User: The target is the inhibitor of dGTPase from Escherichia phage T7.

Target sequence: MGRLYSGNLAAFKAATNKLFQLDLAVIYDDWYDAYTRKDCIRLRIEDRSGNLIDTSTFYHHDEDVLFNMCTDWLNHMYDQLKDWK

Starting antibody Fv, numbered sequentially along each chain: VH: QVQLVQSGAEVKKPGASVKVSCKGSGYGFKLDIVHWVRQAPGQRLEWIGEIDHKRDKTYYNQKFKGRVTLTVDISASTAYMELSSLRSEDTAVYYCARVGWDDETDEVDEVWGQGTLVTVSS VL: DVVMTQSPLSLPVTPGEPASISCRSSQSLQDSDGYNYLNWYLQKPGQSPQLLIYGASIRYSGVPDRFSGSGSGTDFTLKISRVEAEDVGVYYCMQYIQRPPTFGQGTKVEIK

Structure prediction before any mutation:
Amino acid sequence: MGRLYSGNLAAFKAATNKLFQLDLAVIYDDWYDAYTRKDCIRLRIEDRSGNLIDTSTFYHHDEDVLFNMCTDWLNHMYDQLKDWK
Amino acid sequence: QVQLVQSGAEVKKPGASVKVSCKGSGYGFKLDIVHWVRQAPGQRLEWIGEIDHKRDKTYYNQKFKGRVTLTVDISASTAYMELSSLRSEDTAVYYCARVGWDDETDEVDEVWGQGTLVTVSS
Amino acid sequence: DVVMTQSPLSLPVTPGEPASISCRSSQSLQDSDGYNYLNWYLQKPGQSPQLLIYGASIRYSGVPDRFSGSGSGTDFTLKISRVEAEDVGVYYCMQYIQRPPTFGQGTKVEIK
Repeated sequence: MGRLYSGNLAAFKAATNKLFQLDLAVIYDDWYDAYTRKDCIRLRIEDRSGNLIDTSTFYHHDEDVLFNMCTDWLNHMYDQLKDWK
Repeated sequence: QVQLVQSGAEVKKPGASVKVSCKGSGYGFKLDIVHWVRQAPGQRLEWIGEIDHKRDKTYYNQKFKGRVTLTVDISASTAYMELSSLRSEDTAVYYCARVGWDDETDEVDEVWGQGTLVTVSS
Repeated sequence: DVVMTQSPLSLPVTPGEPASISCRSSQSLQDSDGYNYLNWYLQKPGQSPQLLIYGASIRYSGVPDRFSGSGSGTDFTLKISRVEAEDVGVYYCMQYIQRPPTFGQGTKVEIK
């Protein structure tokens, strides 16, 4: 619940929408790691055919920091890919 | 003190399903996150999936997607793994393992079941 | 998937002597905080696996101090300072930096 309404979640969603505008899908997956007690998010960027463009995984105990890490990576990927043809 | 006890060995035909139970007991036992792992004869350990009931999250190894279902019964302190459309290469020992945090000792607490042999033969 | 490679696959030992097992991953197991997502397990004959080391170097409660883990990134080592007869079995490394967690091939330690 709080995760969905966080201001950092909104920035994360906006970053995914930028990649969608490049005809790329962002697929995210999450789990909890009991040994570190951290939340984990794996991001995959795929093209229209489902081919993997790039992937990254982030770990943090603070949800807002975790979404910031994800957003920074997505914005970096957008900057790398926006002129891609 | 804390134990996971699995259901007994099963012999199945190809195409059938099997449901293995994993019951926790002992003072202060909590299911926490339950992993399922298998080991075919002479082979390495292979992760099947995990269920985190507190976060309502289940994660499956894609190798088994569509054939495996993980569930829990909190009131019975029992986790279940059901594997469908069995093949001969599914013959293995199936383990459950619970991983959680012990607040009293402030460290990780990991417990394995004894294993359940599932044999798939025609 | 992350591929885990162990060496050696078979390790005959004389009791009282040291033993060393190597584990290498196909990608880094280290997060930005420097934590390494690697566990070591021992599976004694006829038993389920038991956790020895988590986080590459943290000894699990009740595990004798003759077991130690070291390494970071992609290269990890389990050491047994003085092997005892009860230490025989198959040792596995496992990564959990991402799903699915994956295991090495195993290293069979046996008395020669």

Expert: Every structure and outcome here is a computed prediction, and none comes from a laboratory measurement.

User: What does VL Y37L do?

Expert: It gives a slight predicted loss. In CDR-L1, VL Tyr37 rests against target Asp33, Thr36 and Tyr59, whereas leucine reaches only Tyr59. Nearby VL Tyr35 also loses its contact with target Thr36. New contacts form elsewhere, but the smaller side chain probably covers this patch less well. The starting design remains the current lead.

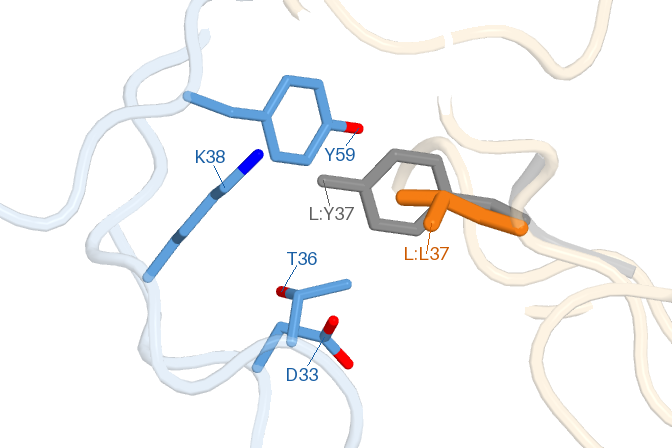
VL Y37L, with the old side chain in gray, the new one in orange, and target Asp33, Thr36, Lys38 and Tyr59 in blue. Throughout, dashed lines are the polar contacts of just the one model drawn; the text goes by what most predictions agree on, which may be fewer bonds.

User: How does VL Y96H fare?

Expert: This variant is predicted to bind more tightly and becomes the current lead. The CDR-L3 tyrosine lies against target Asp33 and Tyr35. Histidine keeps the Tyr35 contact and forms a hydrogen bond to Asp33, suggesting that its compact ring places a donor well for the carboxylate. Elsewhere, VH Tyr59 gains a hydrogen bond to target Arg42, as does VL Gln98 to target Thr57.

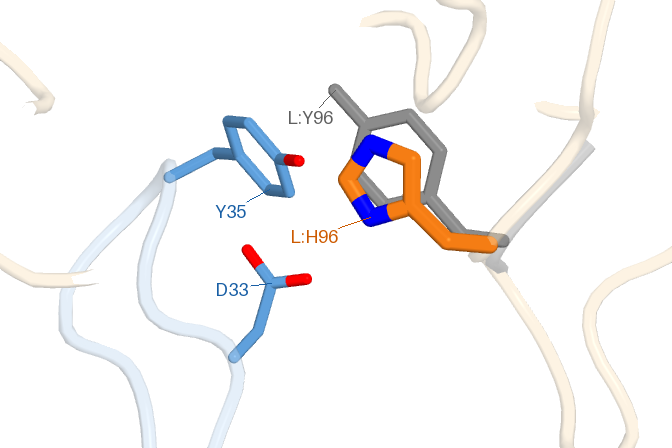
VL Y96H beside target Asp33 and Tyr35.

User: What about VL Y37H?

Expert: It is expected to reduce affinity, so VL Tyr37 stays. Like leucine, histidine keeps the contact with target Tyr59 but gives up Asp33 and Thr36. An aromatic ring alone is apparently not enough here, and both replacements point to the value of tyrosine's longer reach.

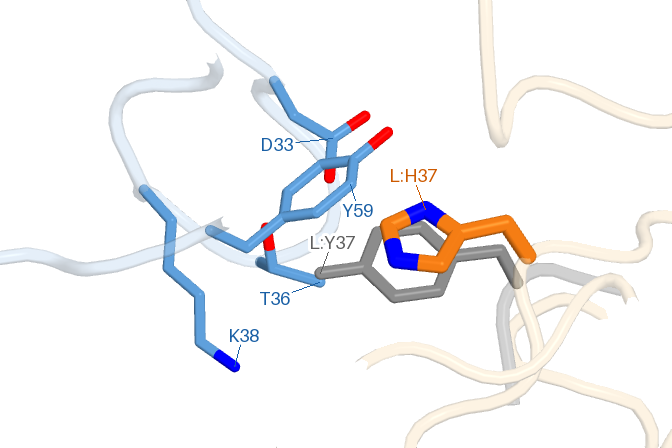
VL Y37H with target Asp33, Thr36, Lys38 and Tyr59.

User: And VL H96S?

Expert: The substitution is computed to be unfavorable. Serine only grazes target Asp33, losing histidine's hydrogen bond to it and the packing against target Tyr35. Although serine can donate a hydrogen bond, it seems too short to do so from this position. The current lead keeps VL His96.

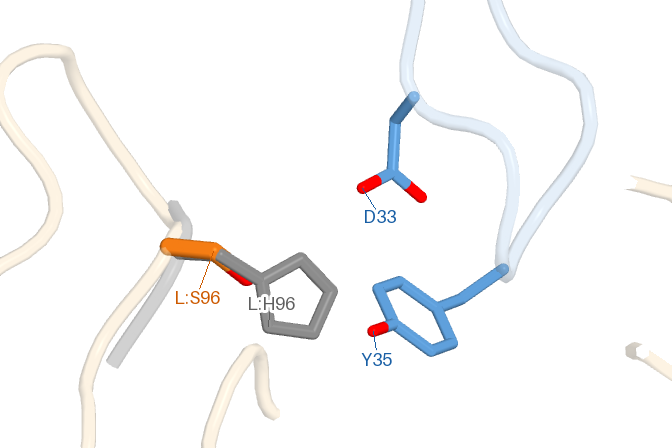
VL H96S with target Asp33 and Tyr35.

User: What happens with VH W101Q?

Expert: The variant is predicted to bind more weakly and is set aside. VH Trp101, in CDR-H3, lies against target Arg37. Glutamine still touches that arginine and adds a hydrogen bond to the backbone of target Ala34, while VH Tyr59 loses contact with target Trp31 and Arg42. A broad aromatic face generally suits arginine, and a small amide may be a poor substitute.

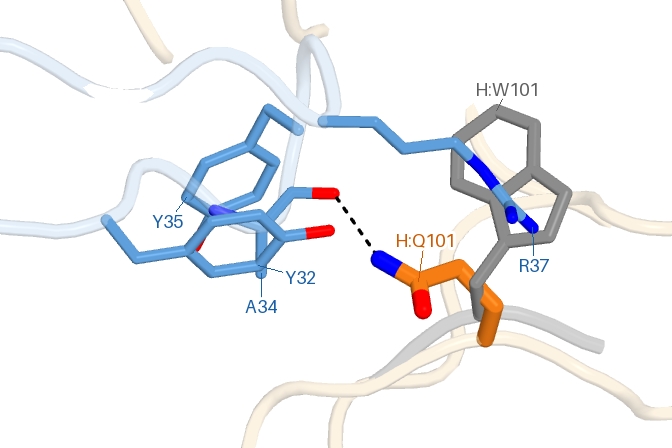
VH W101Q among target Tyr32, Ala34, Tyr35 and Arg37.

User: How does VL H96I compare with the current lead?

Expert: It brings a large predicted loss, and histidine stays. Isoleucine preserves the packing against target Tyr35, but its side chain cannot hydrogen-bond to target Asp33. Further away, VH Ile33 loses contact with target Tyr32, and VH Tyr59 loses its hydrogen bond to target Asp29. A branched, nonpolar group beside the carboxylate may shift how the whole Fv sits, which could explain why it costs more than serine.

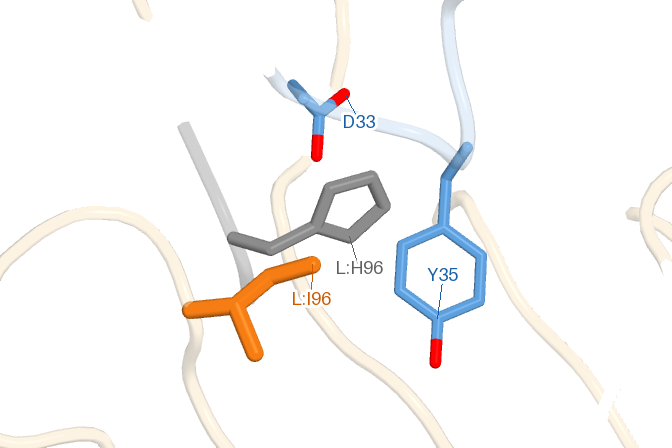
VL H96I next to target Asp33 and Tyr35.

User: What is the effect of VH D106Q?

Expert: Affinity is expected to fall, so the substitution is not kept. VH Asp106, in CDR-H3, forms a salt bridge with target Arg37, which neutral glutamine hardly reaches. VH Asp103 picks up a salt bridge to the same arginine, but that apparently does not make up for the missing charge and the contacts lost elsewhere.

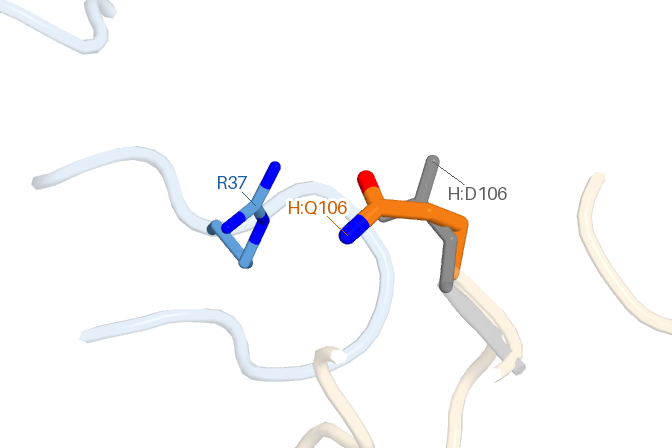
VH D106Q and target Arg37.

User: What about VH D52N?

Expert: There is a slight predicted gain, and this variant becomes the current lead, with VL His96 retained. At this CDR-H2 position, aspartate and asparagine alike only brush target Tyr32. The difference appears nearby, where VH Arg55 gains a salt bridge with target Asp39. Removing a neighboring negative charge may free that arginine to turn toward the target.

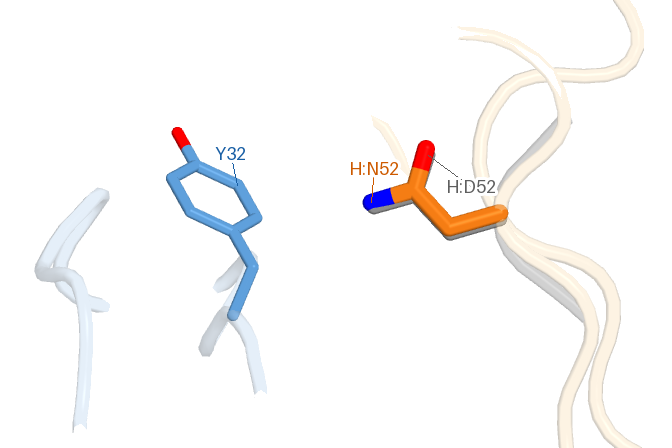
VH D52N near target Tyr32.

User: And VH D103E?

Expert: Predicted binding is essentially unchanged, and the current lead stands. Either acid sits at the margin of target Arg37, so lengthening this CDR-H3 side chain adds no firm contact. VH Tyr59 loses its packing against target Trp31, with no evident cost.

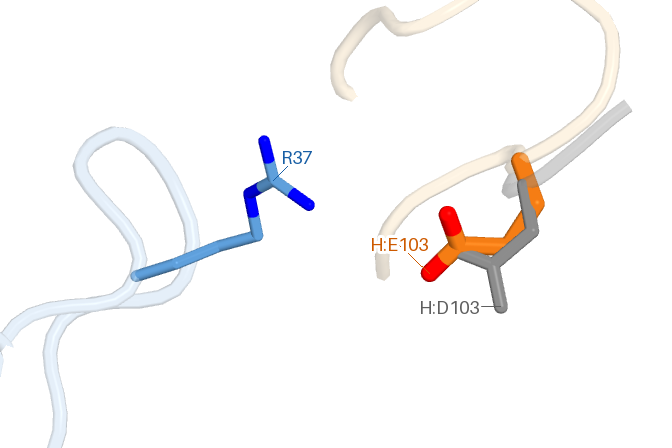
VH D103E near target Arg37.

User: What does VL P101V do?

Expert: It is computed to be unfavorable, so proline stays. Neither residue at this CDR-L3 position makes a lasting contact with the target, so direct contacts do not explain the result. Proline may hold the loop in shape, an inference consistent with VL Gln98 losing its hydrogen bonds to target Arg42 and Thr57.

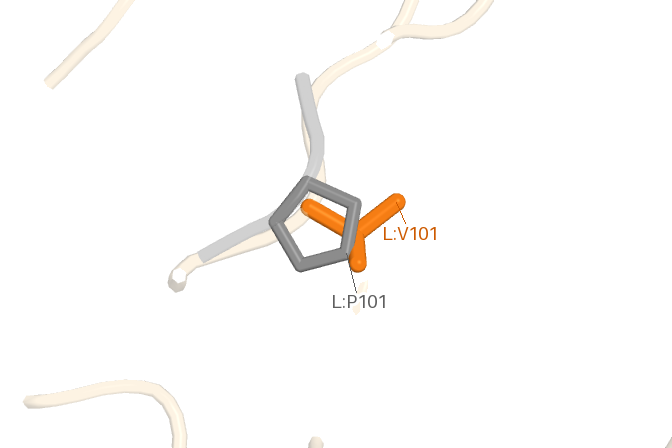
VL P101V, with no target residue close enough to be drawn.

User: How does VH W101Q fare now that VH Asn52 is present?

Expert: It again gives a predicted loss, and VH Trp101 is retained. Glutamine now hydrogen-bonds to target Arg37 as well as the Ala34 backbone, and it still lies against the arginine. Meanwhile, VL Gln98 loses its hydrogen bonds to target Arg42 and Thr57. In both backgrounds, added polar contacts seem unable to replace the indole ring.

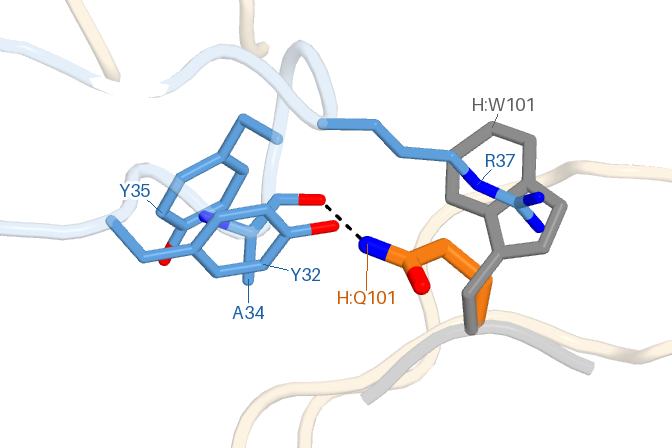
VH W101Q with target Tyr32, Ala34, Tyr35 and Arg37.

User: What happens with VL I97F?

Expert: It is expected to enhance affinity slightly and joins the current lead. VL Ile97, in CDR-L3, touches target Tyr59 and makes a backbone hydrogen bond to it. Phenylalanine preserves both and extends to target Thr57, while VL His96 gains a backbone hydrogen bond to target Tyr59. The larger ring probably covers this strand more fully.

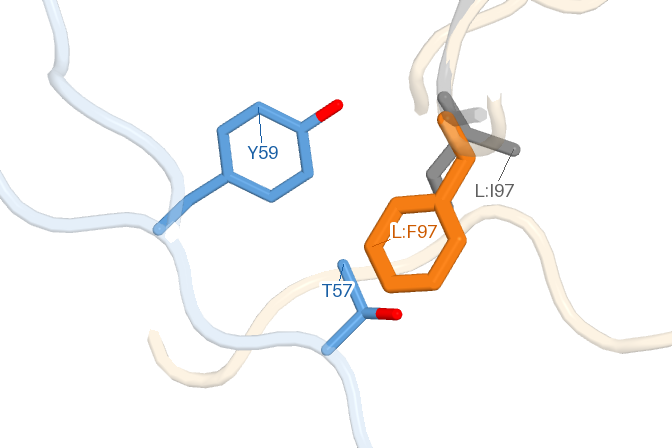
VL I97F beside target Thr57 and Tyr59.

User: And VL F97Y?

Expert: The substitution is computed to be about neutral, so VL Phe97 stays. Tyrosine makes the same contacts with target Thr57 and Tyr59, including the backbone hydrogen bond. Its hydroxyl finds no partner on the target, which suggests that the ring is the useful part.

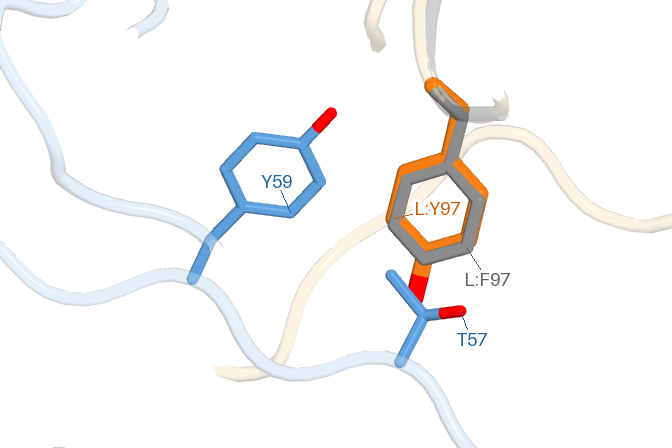
VL F97Y beside target Thr57 and Tyr59.

User: What about VL R99I?

Expert: This variant is predicted to bind more weakly and is not carried forward. Like the CDR-L3 arginine, isoleucine rests on target Trp31 and makes a backbone hydrogen bond to target Arg42, so its own contacts leave the result unexplained. The cause may be indirect, since VH Tyr59 trades its contacts with target Asp29 for contacts with Asp30.

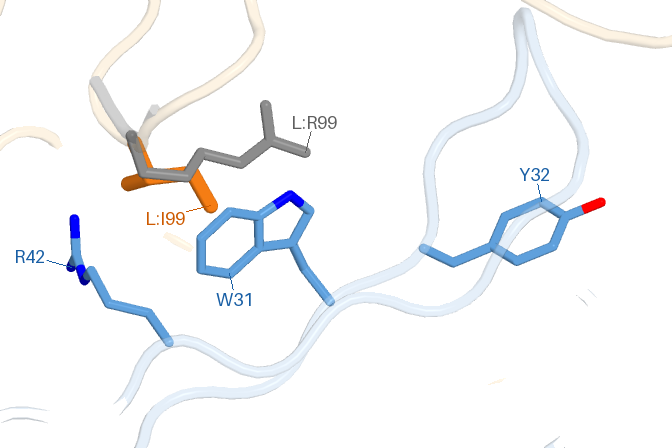
VL R99I with target Trp31, Tyr32 and Arg42.

User: Which design comes out best overall?

Expert: The variant with VL Y96H + VH D52N + VL I97F ranks highest. It is predicted to bind far more tightly than the starting design, and its interface is modelled with confidence.

Its sequence: VH: QVQLVQSGAEVKKPGASVKVSCKGSGYGFKLDIVHWVRQAPGQRLEWIGEINHKRDKTYYNQKFKGRVTLTVDISASTAYMELSSLRSEDTAVYYCARVGWDDETDEVDEVWGQGTLVTVSS VL: DVVMTQSPLSLPVTPGEPASISCRSSQSLQDSDGYNYLNWYLQKPGQSPQLLIYGASIRYSGVPDRFSGSGSGTDFTLKISRVEAEDVGVYYCMQHFQRPPTFGQGTKVEIK

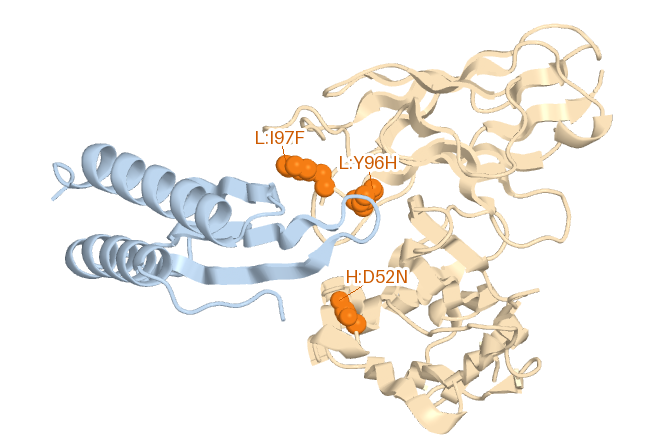
The whole final complex, with the target in pale blue, the binder in pale orange, and the side chains of VL His96, VH Asn52 and VL Phe97 as orange spheres.

User: What does this target want from a binder?

Expert: The predictions favor rings matched to their sites. VL position 96 does best with histidine, which hydrogen-bonds to target Asp33 while touching Tyr35. VL position 97 slightly prefers phenylalanine or tyrosine over target Thr57 and Tyr59, and VL Tyr37 spans target Asp33, Thr36 and Tyr59. Target Arg37 is best served by aromatic VH Trp101 together with acidic VH Asp106. Neutral asparagine at VH position 52 helps a little, probably indirectly.

The modelled interface also uses positions not varied here: VL Asp31 and Asp33 pair with target Lys38, while VH Glu110, VL Asn39 and VL Tyr41 hydrogen-bond to target Tyr35.

The predictions disfavor smaller side chains at VL position 37, serine or especially isoleucine at VL position 96, and glutamine at VH position 101 or 106. They also favor keeping VL Arg99 and VL Pro101, whose value direct contacts alone do not reveal.